Researcher: The target is a crAss001_48 related protein from Burkholderia, possibly one domain of it: MTVANRPDYQQRVIDEREQLAERLVSLERFVASQKFMELHRCDRFLLSAQLGAMKQYEQLLQERIWRFE

The starting antibody Fv is: VH: QVQLVQSGAEVKKPGASVKVSCKASGYTFTRYFMQWVRQAPGQGLEWMGEIYPGVGLTEYTENFKDRVTMTRDTSTSTVYMELSSLRSEDTAVYYCARLAEYKGISLGFDVWGQGTLVTVSS VL: DIQMTQSPSSLSASVGDRVTITCGASENLDDKVNWYQQKPGKAPKLLIYGASSLADGVPSRFSGSGSGTDFTLTISSLQPEDFATYYCQNDHDSPVTFGQGTKVEIK

This is the structural model for those sequences.
């Protein structure tokens, strides 16, 4: 479905969510890997917290995008 | 010089709470995890958990997660550990300790506070 | 939780003796083991980090070795100031755990 002219900020939000989703997939794969388990426990702790924050951010971007429609 | 200075000894009754402070100086407070370790009289060392002061993220052991709260005040470079619902077996010396790091590699707990004796008795 | 088992629990030794303390871990820790010295009434002091690296200001008579599950602290020639309790520490996984301690006493 083609959307008519969208304000520039709305397109930036859509693009941002898409880019974040790609980074999220990559981080999820890393956190599940053996290489992650080779990190020090403090780095593992911070990366897991980062993953949680990115998931919340992505969800909020998605909620905003739904409101553009 | 890097230094951790803790609050003074406390005497508490069972069921009370205690809040121990740990003031850091001589380094960038927000960049290092701070540990809390206790030692009952004549006993070994027991890790209670840690806080990362830059963002206030905490991790507690199962034994303490329901009774401990760690907080920090970045304006005074101070970490606090509060233990509630005190019991006689909580009588111990409580230490804060900094986790050293160099280029993303942990170097152990390199600086310790002087310890705070908490005595729980009726 | 990773269990750290030290041996012996205590020992008596004379000045000049070579002292060896061992620490067995219930799981592979790679080299994420630290060693601490504690004297009565004092906070622990870091001696060895990463299984074998000497902490700043620690005399060279102290050394650490091992990887995986078996770790050793060695004092090559015991000095009067070395009578203390020694702890190994798992720094690989949460929760951080310590061995039960080894008390080194003067004979």
């Amino acid at each position: 479905m083609t959307v008519a002219n969208r304000p520039d900020y709305q397109q930036r939000v859509i693009d941002e969510r898409e880019q974040l989703a790609e980074r999220l997939v990559s981080l999820e794969r890393f956190v599940a890997s053996q290489k992650f388990m080779e990190l020090h426990r403090c780095d593992r702790f911070l990366l897991s917290a980062q993953l949680g924050a990115m998931k919340q951010y992505e969800q909020l971007l998605q909620e905003r995008i739904w409101r553009f429609e | 010089q890097v230094q951790l200075v803790q609050s003074g000894a406390e005497v508490k009754k069972p069921g009370a709470s205690v809040k121990v402070s740990c003031k850091a100086s001589g380094y960038t407070f927000t960049r290092y995890f701070m540990q809390w370790v206790r030692q009952a009289p004549g006993q070994g060392l027991e890790w209670m958990g840690e806080i990362y002061p830059g963002v206030g993220l905490t991790e507690y052991t199962e034994n303490f997660k329901d009774r401990v709260t760690m907080t920090r005040d970045t304006s005074t470079s101070t970490v606090y550990m509060e233990l509630s619902s005190l019991r006689s077996e909580d009588t111990a010396v409580y230490y804060c300790a900094r986790l050293a790091e160099y280029k993303g590699i942990s170097l152990g707990f390199d600086v310790w506070g002087q310890g705070t004796l908490v005595t729980v008795s009726s | 939780d990773i269990q750290m088992t030290q041996s012996p629990s205590s020992l008596s030794a004379s000045v000049g003796d070579r002292v060896t303390i061992t620490c067995g871990a219930s799981e592979n820790l790679d080299d994420k083991v630290n060693w601490y010295q504690q004297k009565p009434g004092k906070a622990p002091k870091l001696l060895i980090y990463g299984a074998s690296s000497l902490a700043d200001g620690v005399p060279s008579r102290f050394s650490g070795s091992g990887s995986g599950t078996d770790f050793t602290l060695t004092i090559s020639s015991l000095q009067p100031e070395d009578f203390a309790t020694y702890y190994c520490q798992n720094d690989h996984d949460s929760p951080v755990t310590f061995g039960q301690g080894t008390k080194v006493e003067i004979k």

How does it sit?

Modeller: Every structure and verdict on binding here is computed from a modelled interface, not measured. H: and L: mark the heavy and light chains, each numbered sequentially; target residues have no prefix.

The Fv covers a short target loop and the following helix. H:Glu50 and L:Asp91 form salt bridges with Arg41, which also rests against L:Val96, while L:Asp93 pairs with Arg44. The backbones of L:Asp91 and L:His92 hydrogen-bond to His40 and Arg44, respectively, and H:Ser106 and L:Lys32 flank His40. H:Phe33 spans a hydrophobic patch of Cys42, Phe45 and Leu46, joined by H:Leu99 at Cys42, H:Leu57 and H:Glu59 at Phe45, and H:Tyr52 at Leu46.

Researcher: With that as the parent, what does L:p.Ser94Gln/L:p.Val96Tyr do in CDR-L3?

Modeller: Predicted affinity falls sharply. In the parent, L:Ser94 only grazes Arg41, while L:Val96 sits against it. The variant has no reliable pose, so crowding of the arginine by tyrosine is only an inference.

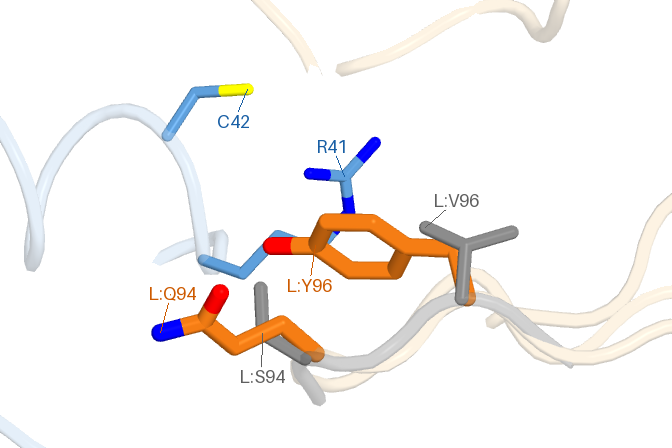
L:p.Ser94Gln/L:p.Val96Tyr is laid onto the parent's pose near Arg41 and Cys42, with old side chains gray, new ones orange and target residues blue. In every panel, a dashed line is a polar contact in that particular model; the description keeps to bonds found in a majority of the models.

Researcher: And H:p.Gly104Asn/H:p.Phe109Tyr in CDR-H3?

Modeller: The pair is predicted to be neutral, so the parent stays. Before and after, these positions merely brush Asp43 and Arg41, respectively, which may explain the tolerance.

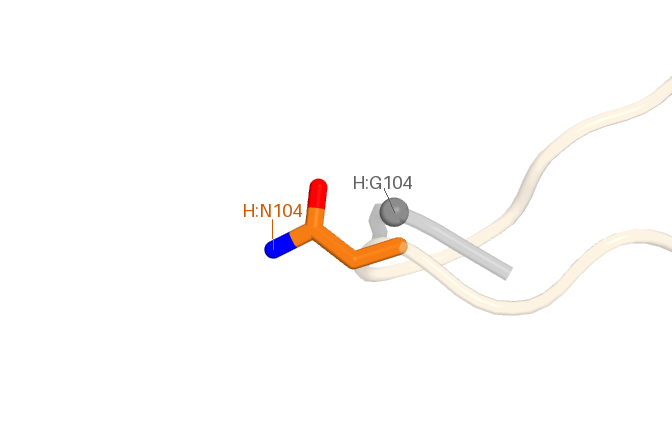
H:p.Gly104Asn is shown with no target residue near enough to draw.

Researcher: What about H:p.Phe33Leu/H:p.Ser106Ile?

Modeller: It is about level by the score and is not kept. In CDR-H1, leucine retains Cys42 but loses Phe45 and Leu46; H:Ile106 meets His40 as serine does. New contacts may compensate: H:Tyr52 reaches Phe45, and L:Lys32 hydrogen-bonds to the Glu38 backbone.

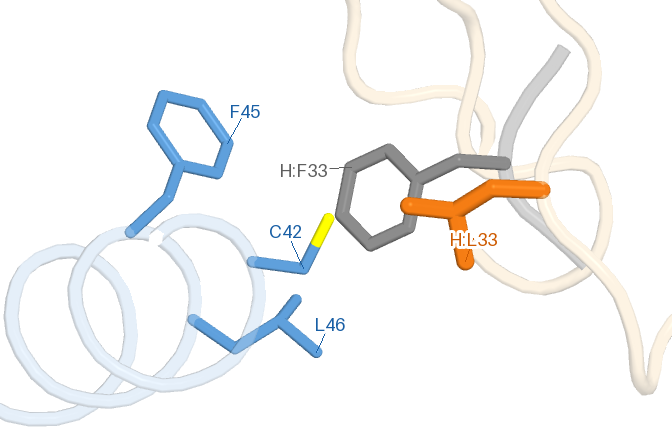
H:p.Phe33Leu appears with Cys42, Phe45 and Leu46.

Researcher: How does L:p.Asp91Tyr/L:p.Asp93Glu fare?

Modeller: It is far less likely to bind, by the model. The parent's CDR-L3 aspartates pair with Arg41 and Arg44. Tyrosine removes one charge, and glutamate carries the other farther out. Either could upset the pairing, but no dependable pose shows how.

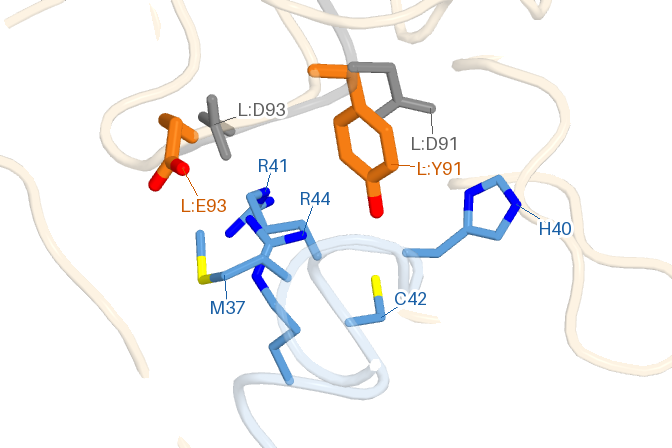
L:p.Asp91Tyr/L:p.Asp93Glu appears with Met37, His40, Arg41, Cys42 and Arg44.

Researcher: And L:p.Ser94Asn/L:p.Val96Tyr?

Modeller: This is predicted to be deleterious, and its placement is uncertain. Both variants with L:Tyr96 lose ground, suggesting that compact valine better suits the space beside Arg41, though both also replace L:Ser94.

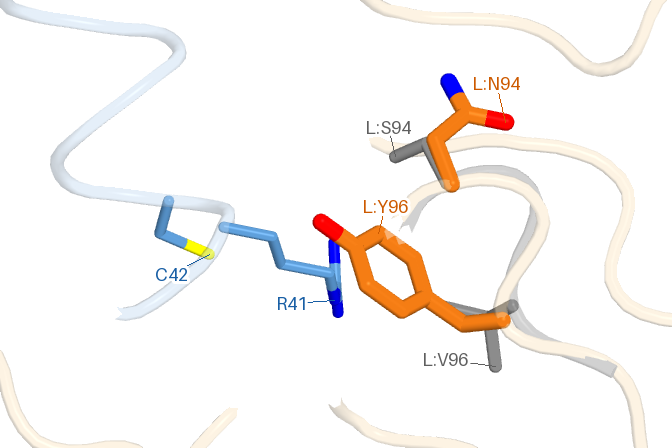
L:p.Ser94Asn/L:p.Val96Tyr is laid onto the parent's pose near Arg41 and Cys42.

Researcher: What happens with H:p.Phe33Tyr/H:p.Leu57Gly?

Modeller: Predicted affinity drops steeply. Tyrosine adds a hydroxyl to the ring covering the hydrophobic patch, and glycine removes a CDR-H2 side chain that rests on Phe45. Either could weaken the nonpolar packing, but the new contacts are unresolved.

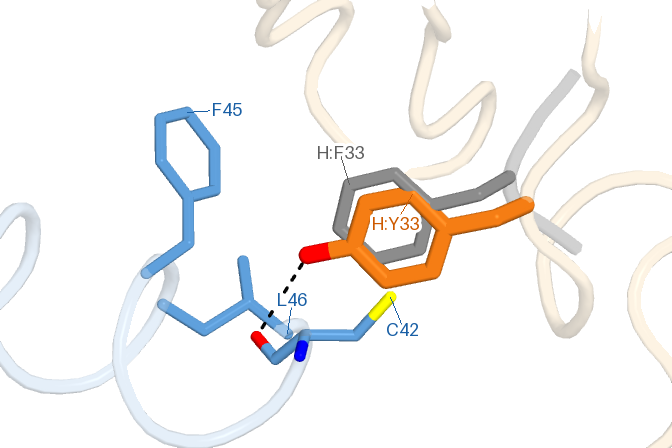
H:p.Phe33Tyr is shown with Cys42, Phe45 and Leu46.

Researcher: What of L:p.Asp91Thr/L:p.Asp93Arg?

Modeller: It is far inferior by the score, with no trustworthy pose. Both light-chain acids that pair with Arg41 and Arg44 are gone, and the new arginine may repel those positive charges.

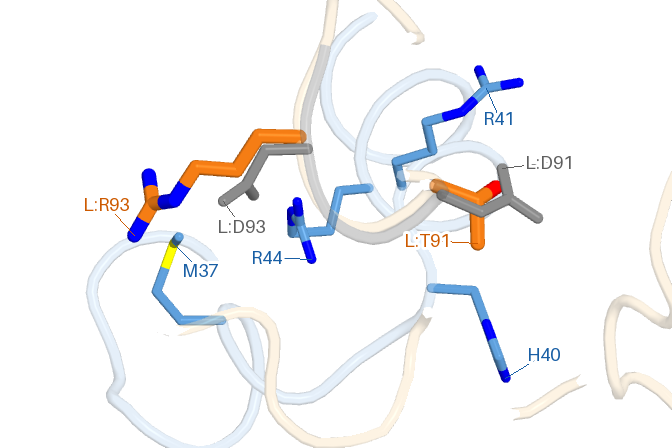
L:p.Asp91Thr/L:p.Asp93Arg appears with Met37, His40, Arg41 and Arg44.

Researcher: And H:p.Thr58Lys/L:p.Asp91Ser?

Modeller: By the model, binding is less likely, and the pose is unclear. H:Thr58 in CDR-H2 only skims Phae45 in the parent, so losing the L:Asp91 salt bridge is the likelier cause. That fits tyrosine and threonine there too, although none is tested alone.

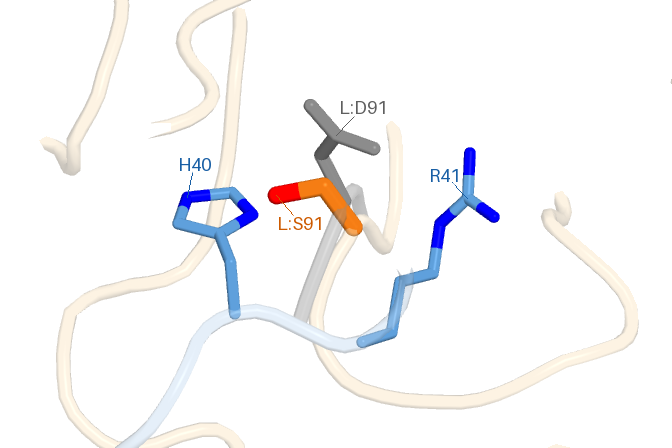
L:p.Asp91Ser is shown with His40 and Arg41.

Researcher: How about H:p.Phe33Ile/L:p.Ser94Ala?

Modeller: Predicted affinity holds about steady, so the starting design remains the parent. Isoleucine keeps only Cys42, but H:Tyr52 picks up Cys42 and Phe45, perhaps filling in. L:Ala94, like serine, hardly reaches Arg41.

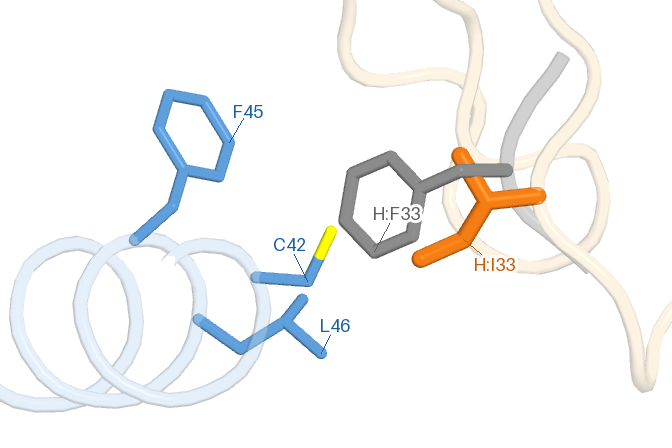
H:p.Phe33Ile appears with Cys42, Phe45 and Leu46.

Researcher: What does H:p.Leu99Tyr/H:p.Ala100Asn do in CDR-H3?

Modeller: It is inferior by the score. Tyrosine keeps Cys42 and adds packing and a hydrogen bond with His40, while neither H:Ala100 nor its replacement steadily touches the target. However, L:Val96 loses Arg41, so the larger ring may gain contacts at its neighbours' expense.

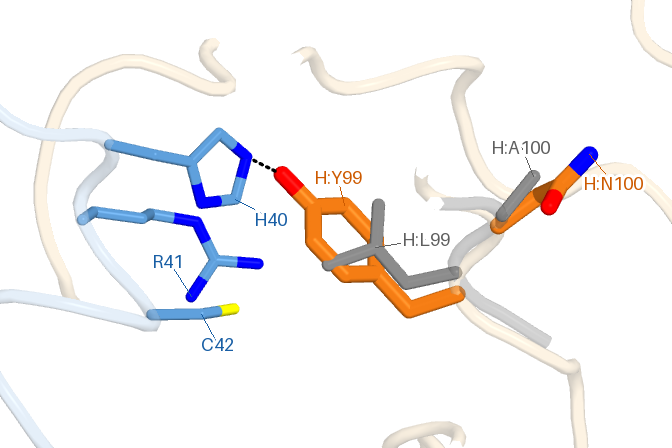
H:p.Leu99Tyr/H:p.Ala100Asn appears with His40, Arg41 and Cys42.

Researcher: And L:p.Lys32Phe/L:p.His92Tyr?

Modeller: Predicted affinity rises, and this variant becomes the parent. In CDR-L1, L:Phe32 covers Leu39 as well as His40. In CDR-L3, L:Tyr92 keeps the backbone bond to Arg44, lies against that residue and hydrogen-bonds to the Met37 backbone. Broad aromatic faces seem to suit this surface, though neither substitution can be credited separately.

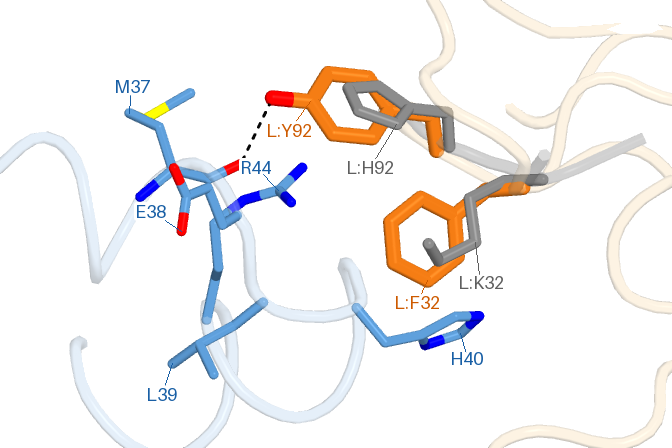
L:p.Lys32Phe/L:p.His92Tyr appears with Met37, Glu38, Leu39, His40 and Arg44.

Researcher: What about H:p.Leu99Ile/L:p.Tyr92Thr?

Modeller: The pair is predicted to be deleterious. Threonine preserves the backbone bond but loses tyrosine's other contacts with Met37 and Arg44. H:Leu99 touches His40 and Cys42 in this parent; isoleucine keeps only Cys42. H:Glu101 also comes close to Asp43, possibly adding repulsion.

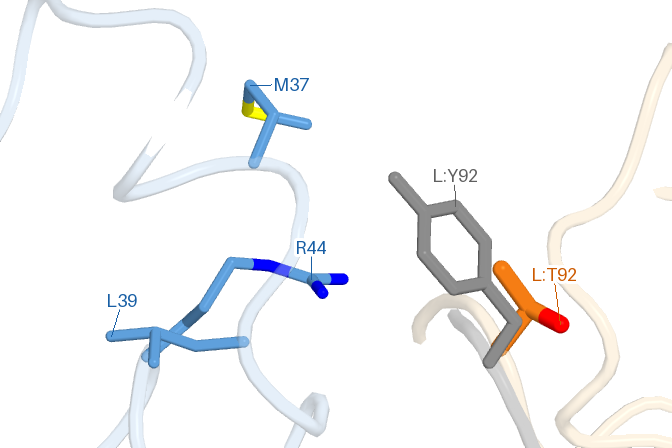
L:p.Tyr92Thr is shown with Met37, Leu39 and Arg44.

Researcher: How does H:p.Glu101Tyr/L:p.Asp30Leu fare?

Modeller: It is superior by the score and becomes the parent. In CDR-L1, L:Leu30 rests against Glu38, which aspartate only grazes. In CDR-H3, neither H:Glu101 nor H:Tyr101 makes a steady target contact. Removing acids near Glu38 and Asp43 may ease repulsion, but the two contributions cannot be separated.

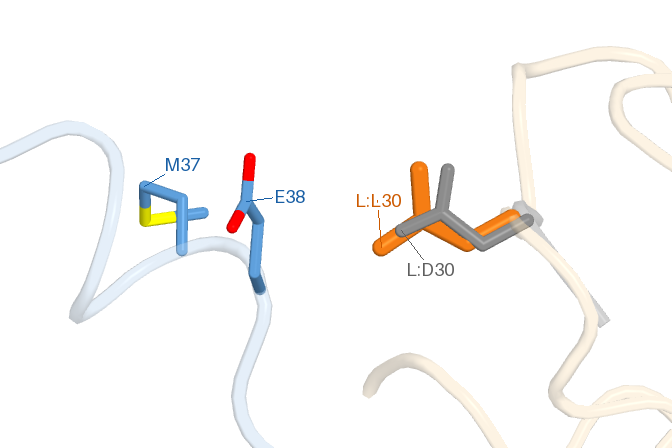
L:p.Asp30Leu appears with Met37 and Glu38.

Researcher: And H:p.Leu57Gln/H:p.Leu99Phe?

Modeller: By the model, this variant is much less likely to bind. Glutamine keeps Phe45 and adds Ala49, phenylalanine retains His40 and Cys42, and H:Tyr101 gains packing and a hydrogen bond with Asp43. The parent's hydrogen bond from H:Gln35 to Arg41 disappears, which may matter, but the contacts do not readily explain so large a fall.

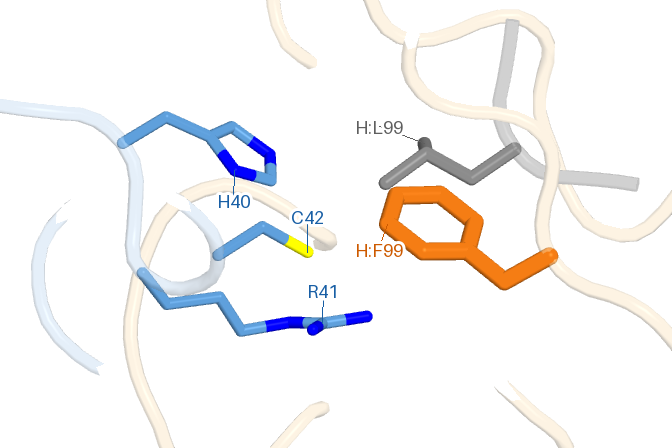
H:p.Leu99Phe is shown with His40, Arg41 and Cys42.

Researcher: What happens with H:p.Phe109Asp/L:p.Tyr92Asp?

Modeller: Predicted affinity falls, so the parent stays. L:Asp92 keeps only the backbone bond to Arg44, H:Asp109 loses phenylalanine's glancing contact with Arg41, and H:Leu99 leaves Cys42. These losses seem to outweigh new packing and hydrogen bonding between H:Tyr101 and Asp43.

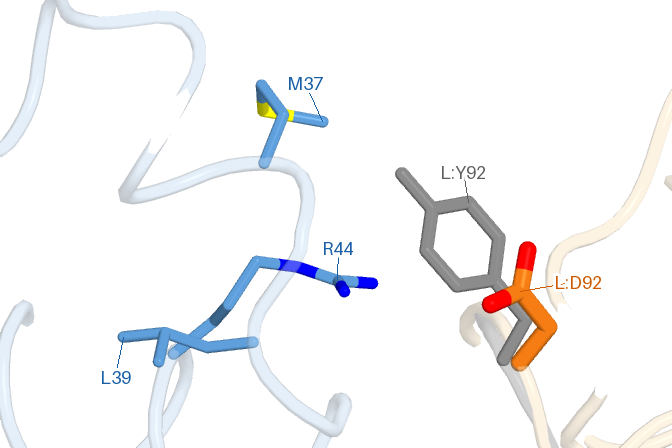
L:p.Tyr92Asp appears with Met37, Leu39 and Arg44.

Researcher: Which design is best overall?

Modeller: The one carrying L:p.Lys32Phe/L:p.His92Tyr and H:p.Glu101Tyr/L:p.Asp30Leu. By the model, it is far more likely to bind than the start, with moderate confidence in its interface. Its sequence is: VH: QVQLVQSGAEVKKPGASVKVSCKASGYTFTRYFMQWVRQAPGQGLEWMGEIYPGVGLTEYTENFKDRVTMTRDTSTSTVYMELSSLRSEDTAVYYCARLAYYKGISLGFDVWGQGTLVTVSS VL: DIQMTQSPSSLSASVGDRVTITCGASENLLDFVNWYQQKPGKAPKLLIYGASSLADGVPSRFSGSGSGTDFTLTISSLQPEDFATYYCQNDYDSPVTFGQGTKVEIK

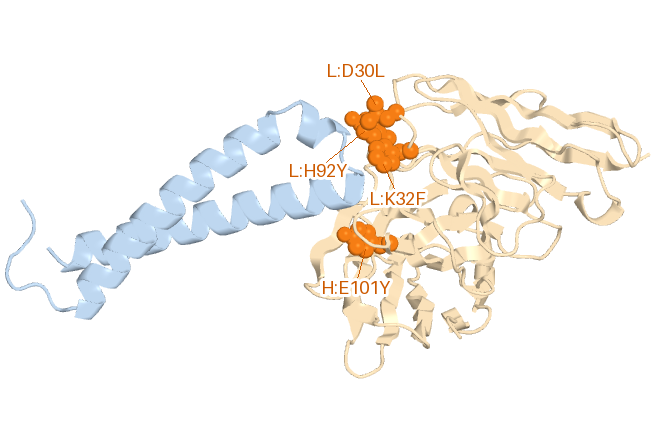
The final complex shows the target in pale blue and the binder in pale orange, with side chains that differ from the start as orange spheres.

Researcher: What does this target want from a binder?

Modeller: The predictions favor acids facing its arginines: H:Glu50 and L:Asp91 at Arg41, supported by H:Gln35 and compact L:Val96, and L:Asp93 at Arg44. Alongside, they favor nonpolar L:Leu30 and L:Phe32 over Glu38 to His40, and L:Tyr92 reaching both Met37 and Arg44. At the hydrophobic patch, they favor keeping H:Leu57 and H:Leu99, while leucine or isoleucine can stand in for H:Phe33.

Because the substitutions come in pairs, individual preferences remain inferences. With that caution, the predictions disfavor removing the CDR-L3 acids, enlarging L:Val96, shortening L:Tyr92, reshaping H:Leu99 or placing acids near Glu38 and Asp43.